This site poses a problem of mixed chemistry. Its strands expose isoleucines and a phenylalanine among lysines and glutamates, so a binder has to cover hydrophobic surface while accommodating charges of both signs. The target is the large ribosomal subunit protein uL24c from Pyropia yezoensis, and the binder is a nanobody. Every structure and binding effect described here is predicted by computation rather than measured.

Target: MKGPSKTTKNNTKIKLKKGDLVQVISGSDKTKTGEIIAIIYKTNKVIVKGINLKVKHKKPQQEGETGEIIKFEAPIHTSNVMLFSEQNNIASRSSVIINDKGQKIRKLKKTGELIK

Starting nanobody: QVQLVESGGGLVQAGGSLRLSCAVSGRTSSILSAGWFRQAPGKEREFVATIFWVDGDALYADSVKGRFTISRDTAKNMVFLQMNSLKIEDTALYYCAVSDAYSLDYYNRPAFYDYWGQGTQVTVSS

Backbone model:
Amino acid sequence: MKGPSKTTKNNTKIKLKKGDLVQVISGSDKTKTGEIIAIIYKTNKVIVKGINLKVKHKKPQQEGETGEIIKFEAPIHTSNVMLFSEQNNIASRSSVIINDKGQKIRKLKKTGELIK
Amino acid sequence: QVQLVESGGGLVQAGGSLRLSCAVSGRTSSILSAGWFRQAPGKEREFVATIFWVDGDALYADSVKGRFTISRDTAKNMVFLQMNSLKIEDTALYYCAVSDAYSLDYYNRPAFYDYWGQGTQVTVSS
Repeated sequence: MKGPSKTTKNNTKIKLKKGDLVQVISGSDKTKTGEIIAIIYKTNKVIVKGINLKVKHKKPQQEGETGEIIKFEAPIHTSNVMLFSEQNNIASRSSVIINDKGQKIRKLKKTGELIK
Repeated sequence: QVQLVESGGGLVQAGGSLRLSCAVSGRTSSILSAGWFRQAPGKEREFVATIFWVDGDALYADSVKGRFTISRDTAKNMVFLQMNSLKIEDTALYYCAVSDAYSLDYYNRPAFYDYWGQGTQVTVSS
């Protein structure tokens, strides 16, 4: 089921979808690629596999125990990523076009590739 | 600061059902995962279920799969656990927990969760 079809006061229109391959275009992970594993519409962020890795440290609870280290991908703002074309090895912005059936599909601007 | 309050526990006969609720309050805007754990006397906390906040996907411990259902209400900041076909082995203190992280590798680890409730007792009798 797709989300709301019209805008609200949040004014956020995320063109990215879970499963998209994206490239990081700014920050410490710049140039890395990864698959989107979650989209956070409220804050206009995505979680990308292997990107923006963080750790949580759980202190040892008893003598002789080692602490536990939990690694995870923290959210990154969608402005920091672009769809990535593996075929052409290039990141590209996209536009939304409407096909003959009235369905919205995405088109990579740099390659012309159509993405569902 | 995030506070969690569980409710809905009680005494139930084997084969019966209970629905647990968890009210989450405070700085809730960063929550990405919520889960249920349980602890029987003399045992370590055991993972029961987790739900990913944004998409509602859920993962379960093998021992409860098919019998328990985790759900959430993002508007009310509530997490639920529907427990059906209860067994004596399900007797435990049930804890709700939340995390500001998303992980398919660590969701079942207590250390993954940042805030915990006080627990609600579920007792299954024969």

Numbering is sequential along each chain, without an antibody scheme. At the start, the binder's CDR2 sits near target Lys18 and Ile40, while CDR3 reaches from target Ile37 to Lys56 and the strand around Ile70. All mutations are in the binder, and each candidate is compared with the parent, the best design so far.

## Candidate 1: A111Y

For binding to the target, A111Y is predicted to be detrimental. In CDR3, Ala111 fits against target Lys58, Glu68 and Ile70. With tyrosine there, the complex cannot be modelled reliably, possibly because the ring is too large for that space. The starting design remains the parent.

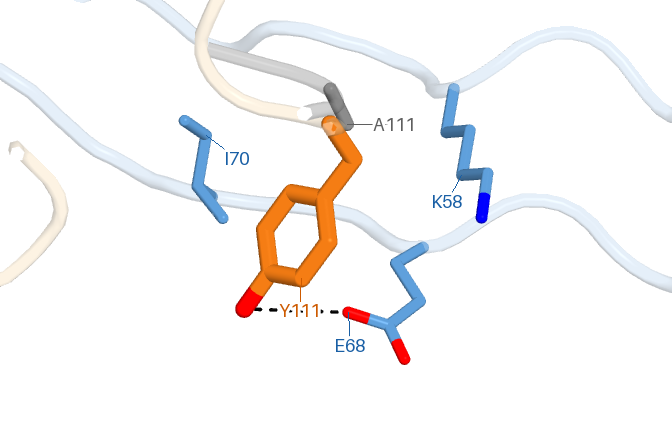
A111Y beside target Lys58, Glu68 and Ile70, with the old side chain gray, the new one orange and target residues blue. Throughout, dashed lines are the polar contacts of just the one model drawn; some don't hold up in repeat predictions, and the text doesn't count them.

## Candidate 2: D57N

The binder is altered by D57N, and its predicted grip on the target tightens. Asp57 in CDR2 forms a salt bridge with target Lys18, whereas neutral Asn57 keeps no persistent contact. The contacts do not explain the gain. This candidate becomes the parent.

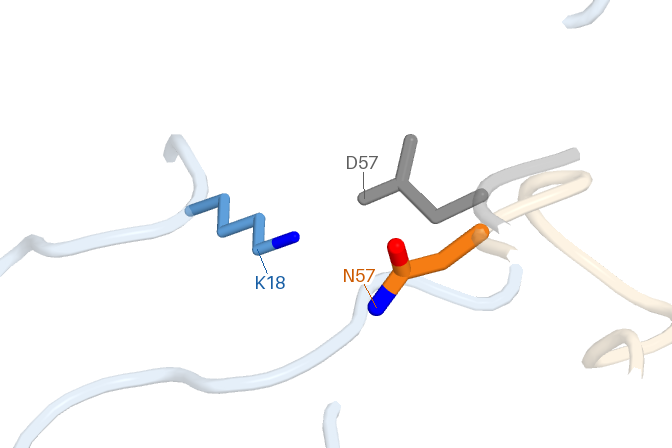
D57N beside target Lys18.

## Candidate 3: F52L

As a variant of the parent, F52L is expected to bind about equally well. Phe52 in CDR2 has no regular partner, and leucine only grazes target Ala38. Binder Leu32 and Leu104 gain packing on target Ile40 and Ile37, respectively, while binder Tyr102 leaves Ala38. These shifts may cancel, and the parent stays.

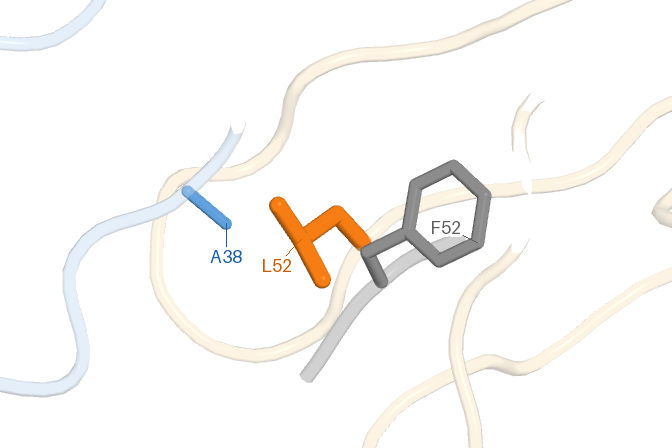
F52L beside target Ala38.

## Candidate 4: V54N

With V54N in place, predicted binding is about the same as for the parent. Like valine, Asn54 in CDR2 rests on target Ile40, and it adds a hydrogen bond to the backbone of target Ile39. Binder Leu32 also meets Ile40. The cost of desolvating an amide may offset these gains. The mutation is not kept.

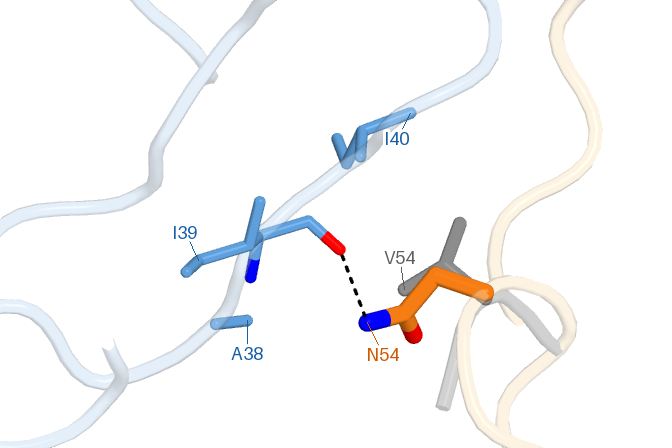
V54N beside target Ala38, Ile39 and Ile40.

## Candidate 5: F52L/A101V/Y102W

F52L/A101V/Y102W is computed to benefit binding. Leu52 now settles on target Ala38. In CDR3, Val101 keeps alanine's contact with target Phe72 and also reaches Lys56. Tyr102 lies against target Ile37, Ala38 and Ile47, whereas tryptophan only brushes Ile37, Ile47, Phe72 and Glu73.

Nearby, binder Ser103 gains packing on target Phe72 and a hydrogen bond to the Lys71 backbone, and binder Leu104 meets target Ile37. Binder Phe112 loses its backbone hydrogen bond to target Lys56. The loop may fit the hydrophobic surface better overall, but no single mutation can take the credit. All three are carried forward.

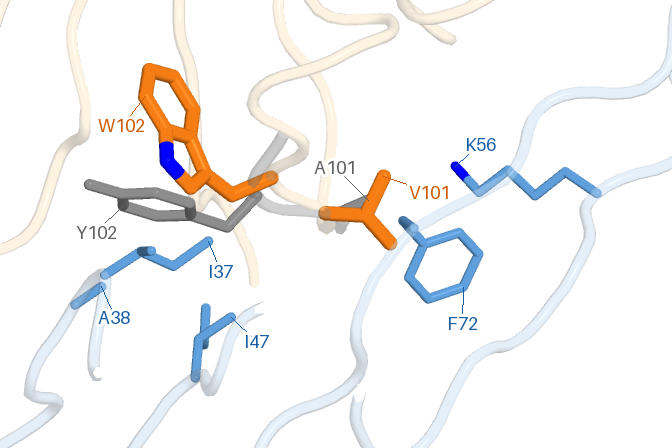
Y102W and A101V beside target Ile37, Ala38, Ile47, Lys56 and Phe72.

## Candidate 6: S99G/N108D

Altering CDR3 by S99G/N108D leaves the modelled grip about as it was. Ser99's faint contact with target Lys56 disappears, and position 108 has no steady partner before or after. Binder Arg109 gains packing on target Ile70, and binder Asp105 is no longer close to the like charge of target Glu73. Both mutated positions appear peripheral, and the parent stays.

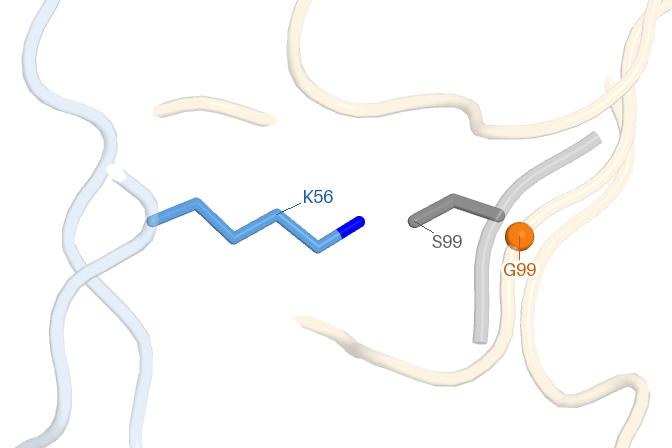
S99G beside target Lys56.

## Candidate 7: L52F/S99G/D105E

L52F/S99G/D105E is predicted to be a much weaker binder than the parent. Phe52 still meets target Ala38, and Gly99 again gives up little. In CDR3, Asp105 forms a salt bridge with target Lys49, which the longer glutamate hardly reaches. Binder Ser103 also loses its hydrogen bond to target Lys71. The lost bridge is a plausible cause, though it is not isolated. The candidate is dropped.

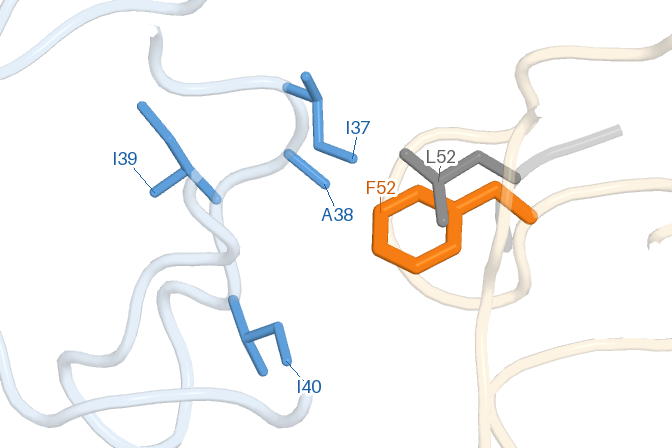
L52F beside target Ile37, Ala38, Ile39 and Ile40.

## Candidate 8: L52F/D100F/D114T

With L52F/D100F/D114T in place, expected binding is far weaker than for the parent. Phe52 retains target Ala38. In CDR3, Asp100 pairs with target Lys56, and Asp114 with both Lys56 and Lys58. Phe100 finds no partner, and Thr114 keeps only a hydrogen bond to Lys56, from which binder Val101 also withdraws. Leaving these lysines without countercharges probably contributes. The parent stays.

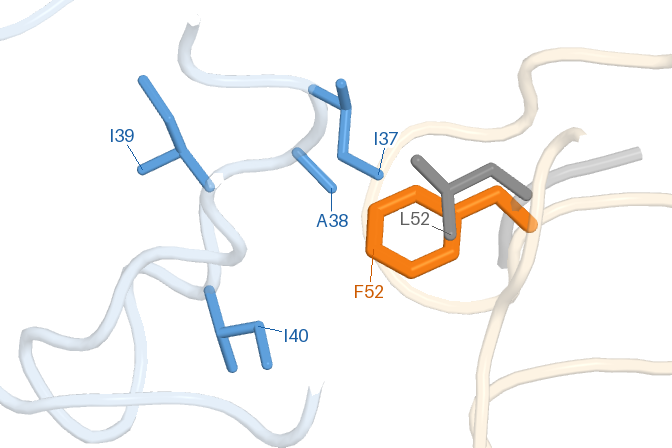
L52F beside target Ile37, Ala38, Ile39 and Ile40.

## Candidate 9: S99N/D105P

For predicted binding, S99N/D105P is detrimental. Asn99 skims target Lys56 much as serine does, but Pro105 abandons the salt bridge with target Lys49. Binder Val101 and Ala111 lose packing on target Lys56 and Ile70, respectively, so proline may disturb the loop as well as remove a charge. Neither mutation is kept.

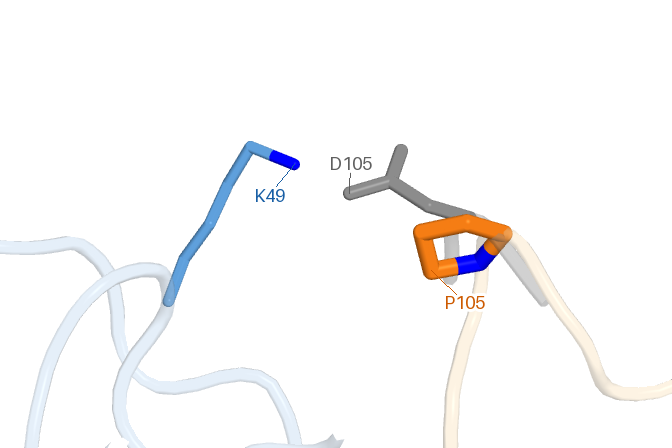
D105P beside target Lys49.

## Candidate 10: N57D/Y106E

The binder is altered by N57D/Y106E, which tightens its computed grip. Asn57, hydrogen-bonded to target Lys18 in this parent, reverts to aspartate and restores the salt bridge. In CDR3, Tyr106 lies on target Ile70 and Lys71. Glutamate keeps the Ile70 contact and hydrogen-bonds to the Lys71 backbone, while binder Ser103 loses its bond there.

Binder Arg109 gains packing on target Ile70 and a hydrogen bond to the Ile69 backbone, and binder Trp102 settles on target Ile37. Since Asn57 is favored over aspartate in candidate 2, Glu106 may drive the gain, although the background differs. Both mutations enter the parent.

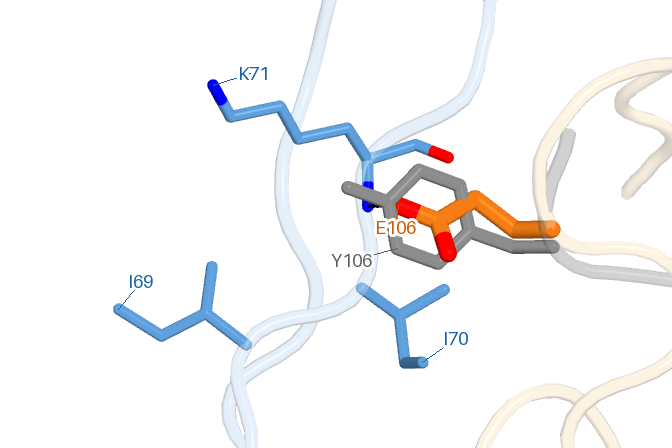
Y106E beside target Ile69, Ile70 and Lys71.

## Candidate 11: L52F/L104I

L52F/L104I is expected to be a weaker binder than the parent. Phe52 stays on target Ala38, and Ile104 in CDR3 keeps leucine's contact with target Ile37 while adding Lys49. However, binder Trp102 shifts from target Ile37 to Ile47, and binder Tyr113 loses a backbone hydrogen bond to target Lys58. Either side chain's new shape could unsettle the fit. The parent stays.

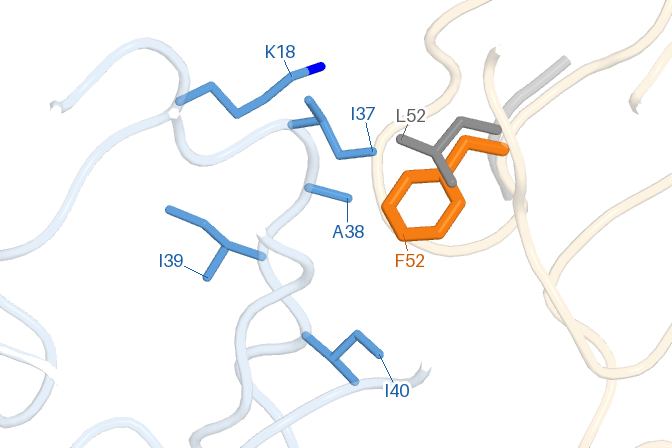
L52F beside target Lys18 and Ile37 through Ile40.

## Candidate 12: E106G/R109D/F112G

With E106G/R109D/F112G in place, modelled binding is much weaker than for the parent. The glycines keep only marginal contact with target Ile70, which Glu106 and Phe112 both cover, and Glu106's bond to target Lys71 goes. Asp109 still meets Ile70, but replaces arginine's salt bridge to target Glu68 with a like charge. Lost packing and repulsion probably combine. The candidate is dropped.

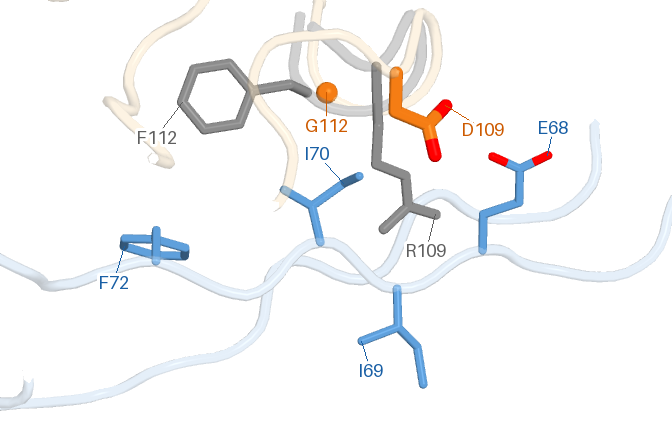
R109D and F112G beside target Glu68, Ile69, Ile70 and Phe72.

## Candidate 13: R109E

R109E is predicted to be severely detrimental. Arg109 pairs with target Glu68, hydrogen-bonds to the Ile69 backbone and lies along Ile70. The mutant yields no trustworthy binding arrangement. Glutamate would face a like charge and has no side-chain hydrogen-bond donor, which plausibly explains the loss. Arginine stays.

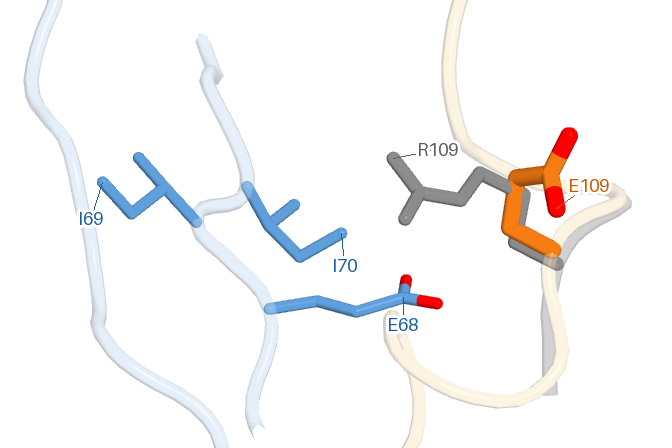
R109E beside target Glu68, Ile69 and Ile70.

## Candidate 14: D55I

Altering CDR2 by D55I greatly loosens the predicted grip. The salt bridge from Asp55 to target Lys18 gives way to isoleucine packing on target Ala38. Binder Trp102 also leaves target Ile37, and binder Glu106 loses its bond to target Lys71. A small hydrophobic contact seems a poor substitute for this charge pair, and aspartate stays.

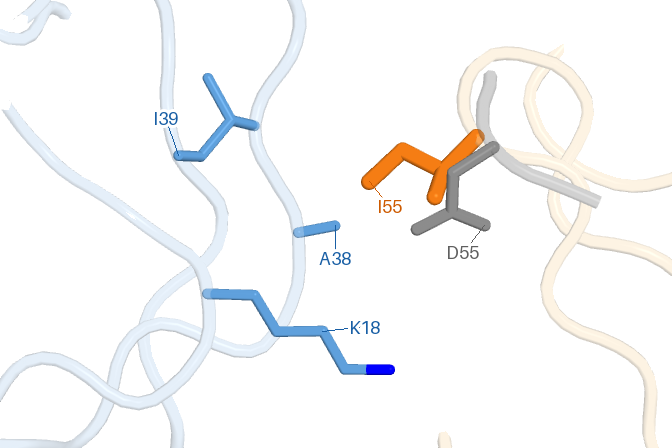
D55I beside target Lys18, Ala38 and Ile39.

## Candidate 15: L52R/V101D/W102Y

L52R/V101D/W102Y is computed to be a far weaker binder than the parent. The original residues cover target Ala38 (from Leu52), Lys56 and Phe72 (from Val101), and Ile37 (from Trp102). The mutant cannot be placed with confidence. Since earlier parents accommodate Tyr102, the charges introduced against hydrophobic surface are the likelier cause. None is kept.

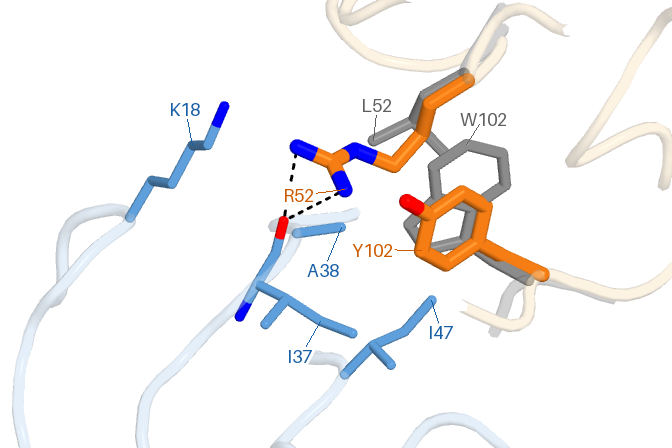
W102Y and L52R beside target Lys18, Ile37, Ala38 and Ile47.

## Candidate 16: D57K/R109M/Y113V

With D57K/R109M/Y113V in place, predicted binding is far weaker than for the parent, and no dependable complex emerges. Lys57 would face target Lys18 with a like charge, and Met109 cannot form arginine's salt bridge to target Glu68. Tyr113 bonds to target Lys58 through its backbone, so valine's effect is harder to judge. The parent stays.

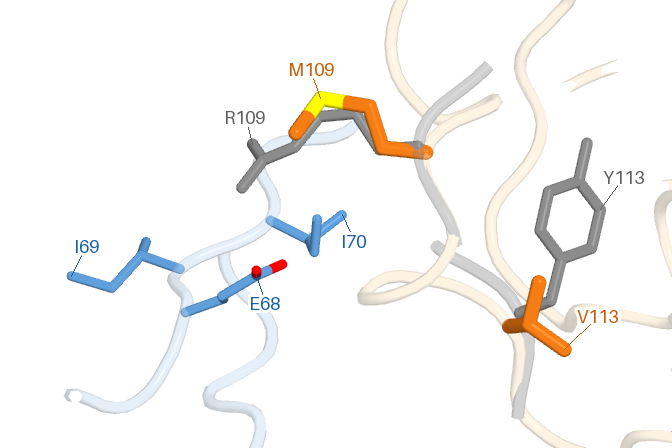
R109M and Y113V, laid onto the parent's pose, beside target Glu68, Ile69 and Ile70.

## Candidate 17: E106G

For binding to the target, E106G is expected to be detrimental. Glycine loses Glu106's packing on target Ile70 and its hydrogen bond to the Lys71 backbone. Binder Arg109 also releases target Ile69 and Ile70, suggesting that Glu106 helps position it. Glutamate stays.

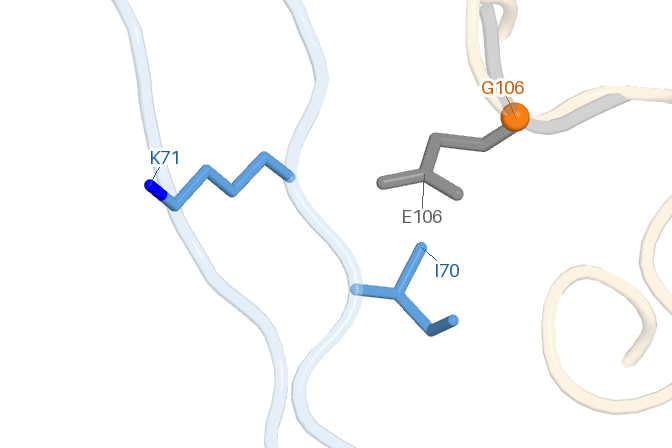
E106G beside target Ile70 and Lys71.

## The resulting design

Candidate 10 is the best overall, with a confidently modelled interface and predicted binding far stronger than at the start. It carries F52L/A101V/Y102W/Y106E, with position 57 back to aspartate.

Final nanobody: QVQLVESGGGLVQAGGSLRLSCAVSGRTSSILSAGWFRQAPGKEREFVATILWVDGDALYADSVKGRFTISRDTAKNMVFLQMNSLKIEDTALYYCAVSDVWSLDEYNRPAFYDYWGQGTQVTVSS

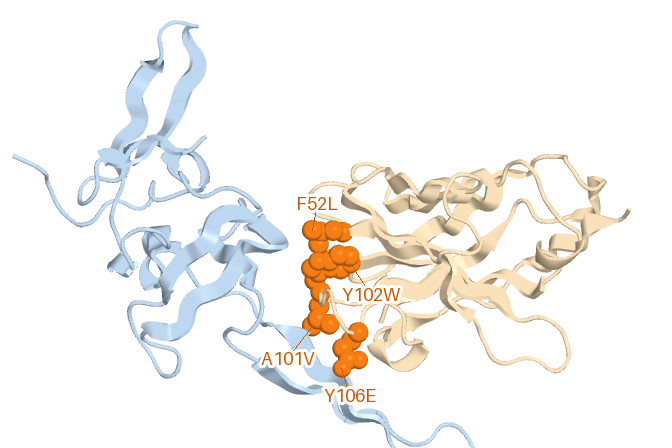
The final complex, with the target pale blue, the binder pale orange and side chains that differ from the start as orange spheres.

## What this target wants

The predictions favor charge pairs around a hydrophobic patch. Single mutations give the clearest support to binder Asp55 opposite target Lys18, Arg109 opposite Glu68, Glu106 against Ile70 and the Lys71 backbone, and a small Ala111 beside Lys58. Combined mutations also point to binder aspartates at 100 and 114 for target Lys56 and Lys58, and at 105 for Lys49.

For packing, the favored set is binder Leu52 on target Ala38, Val101 on Phe72, Trp102 and Leu104 on Ile37, and Phe112 on Ile70, though their individual shares are unresolved. Binder positions 54, 57, 99 and 108 appear to allow some variation.

The predictions disfavor a bulky ring at binder position 111, acid at 109, glycine at 106 and trading Asp55 for a hydrophobic side chain. Less directly, they warn against removing the CDR3 aspartates or placing charges at 52 and 101.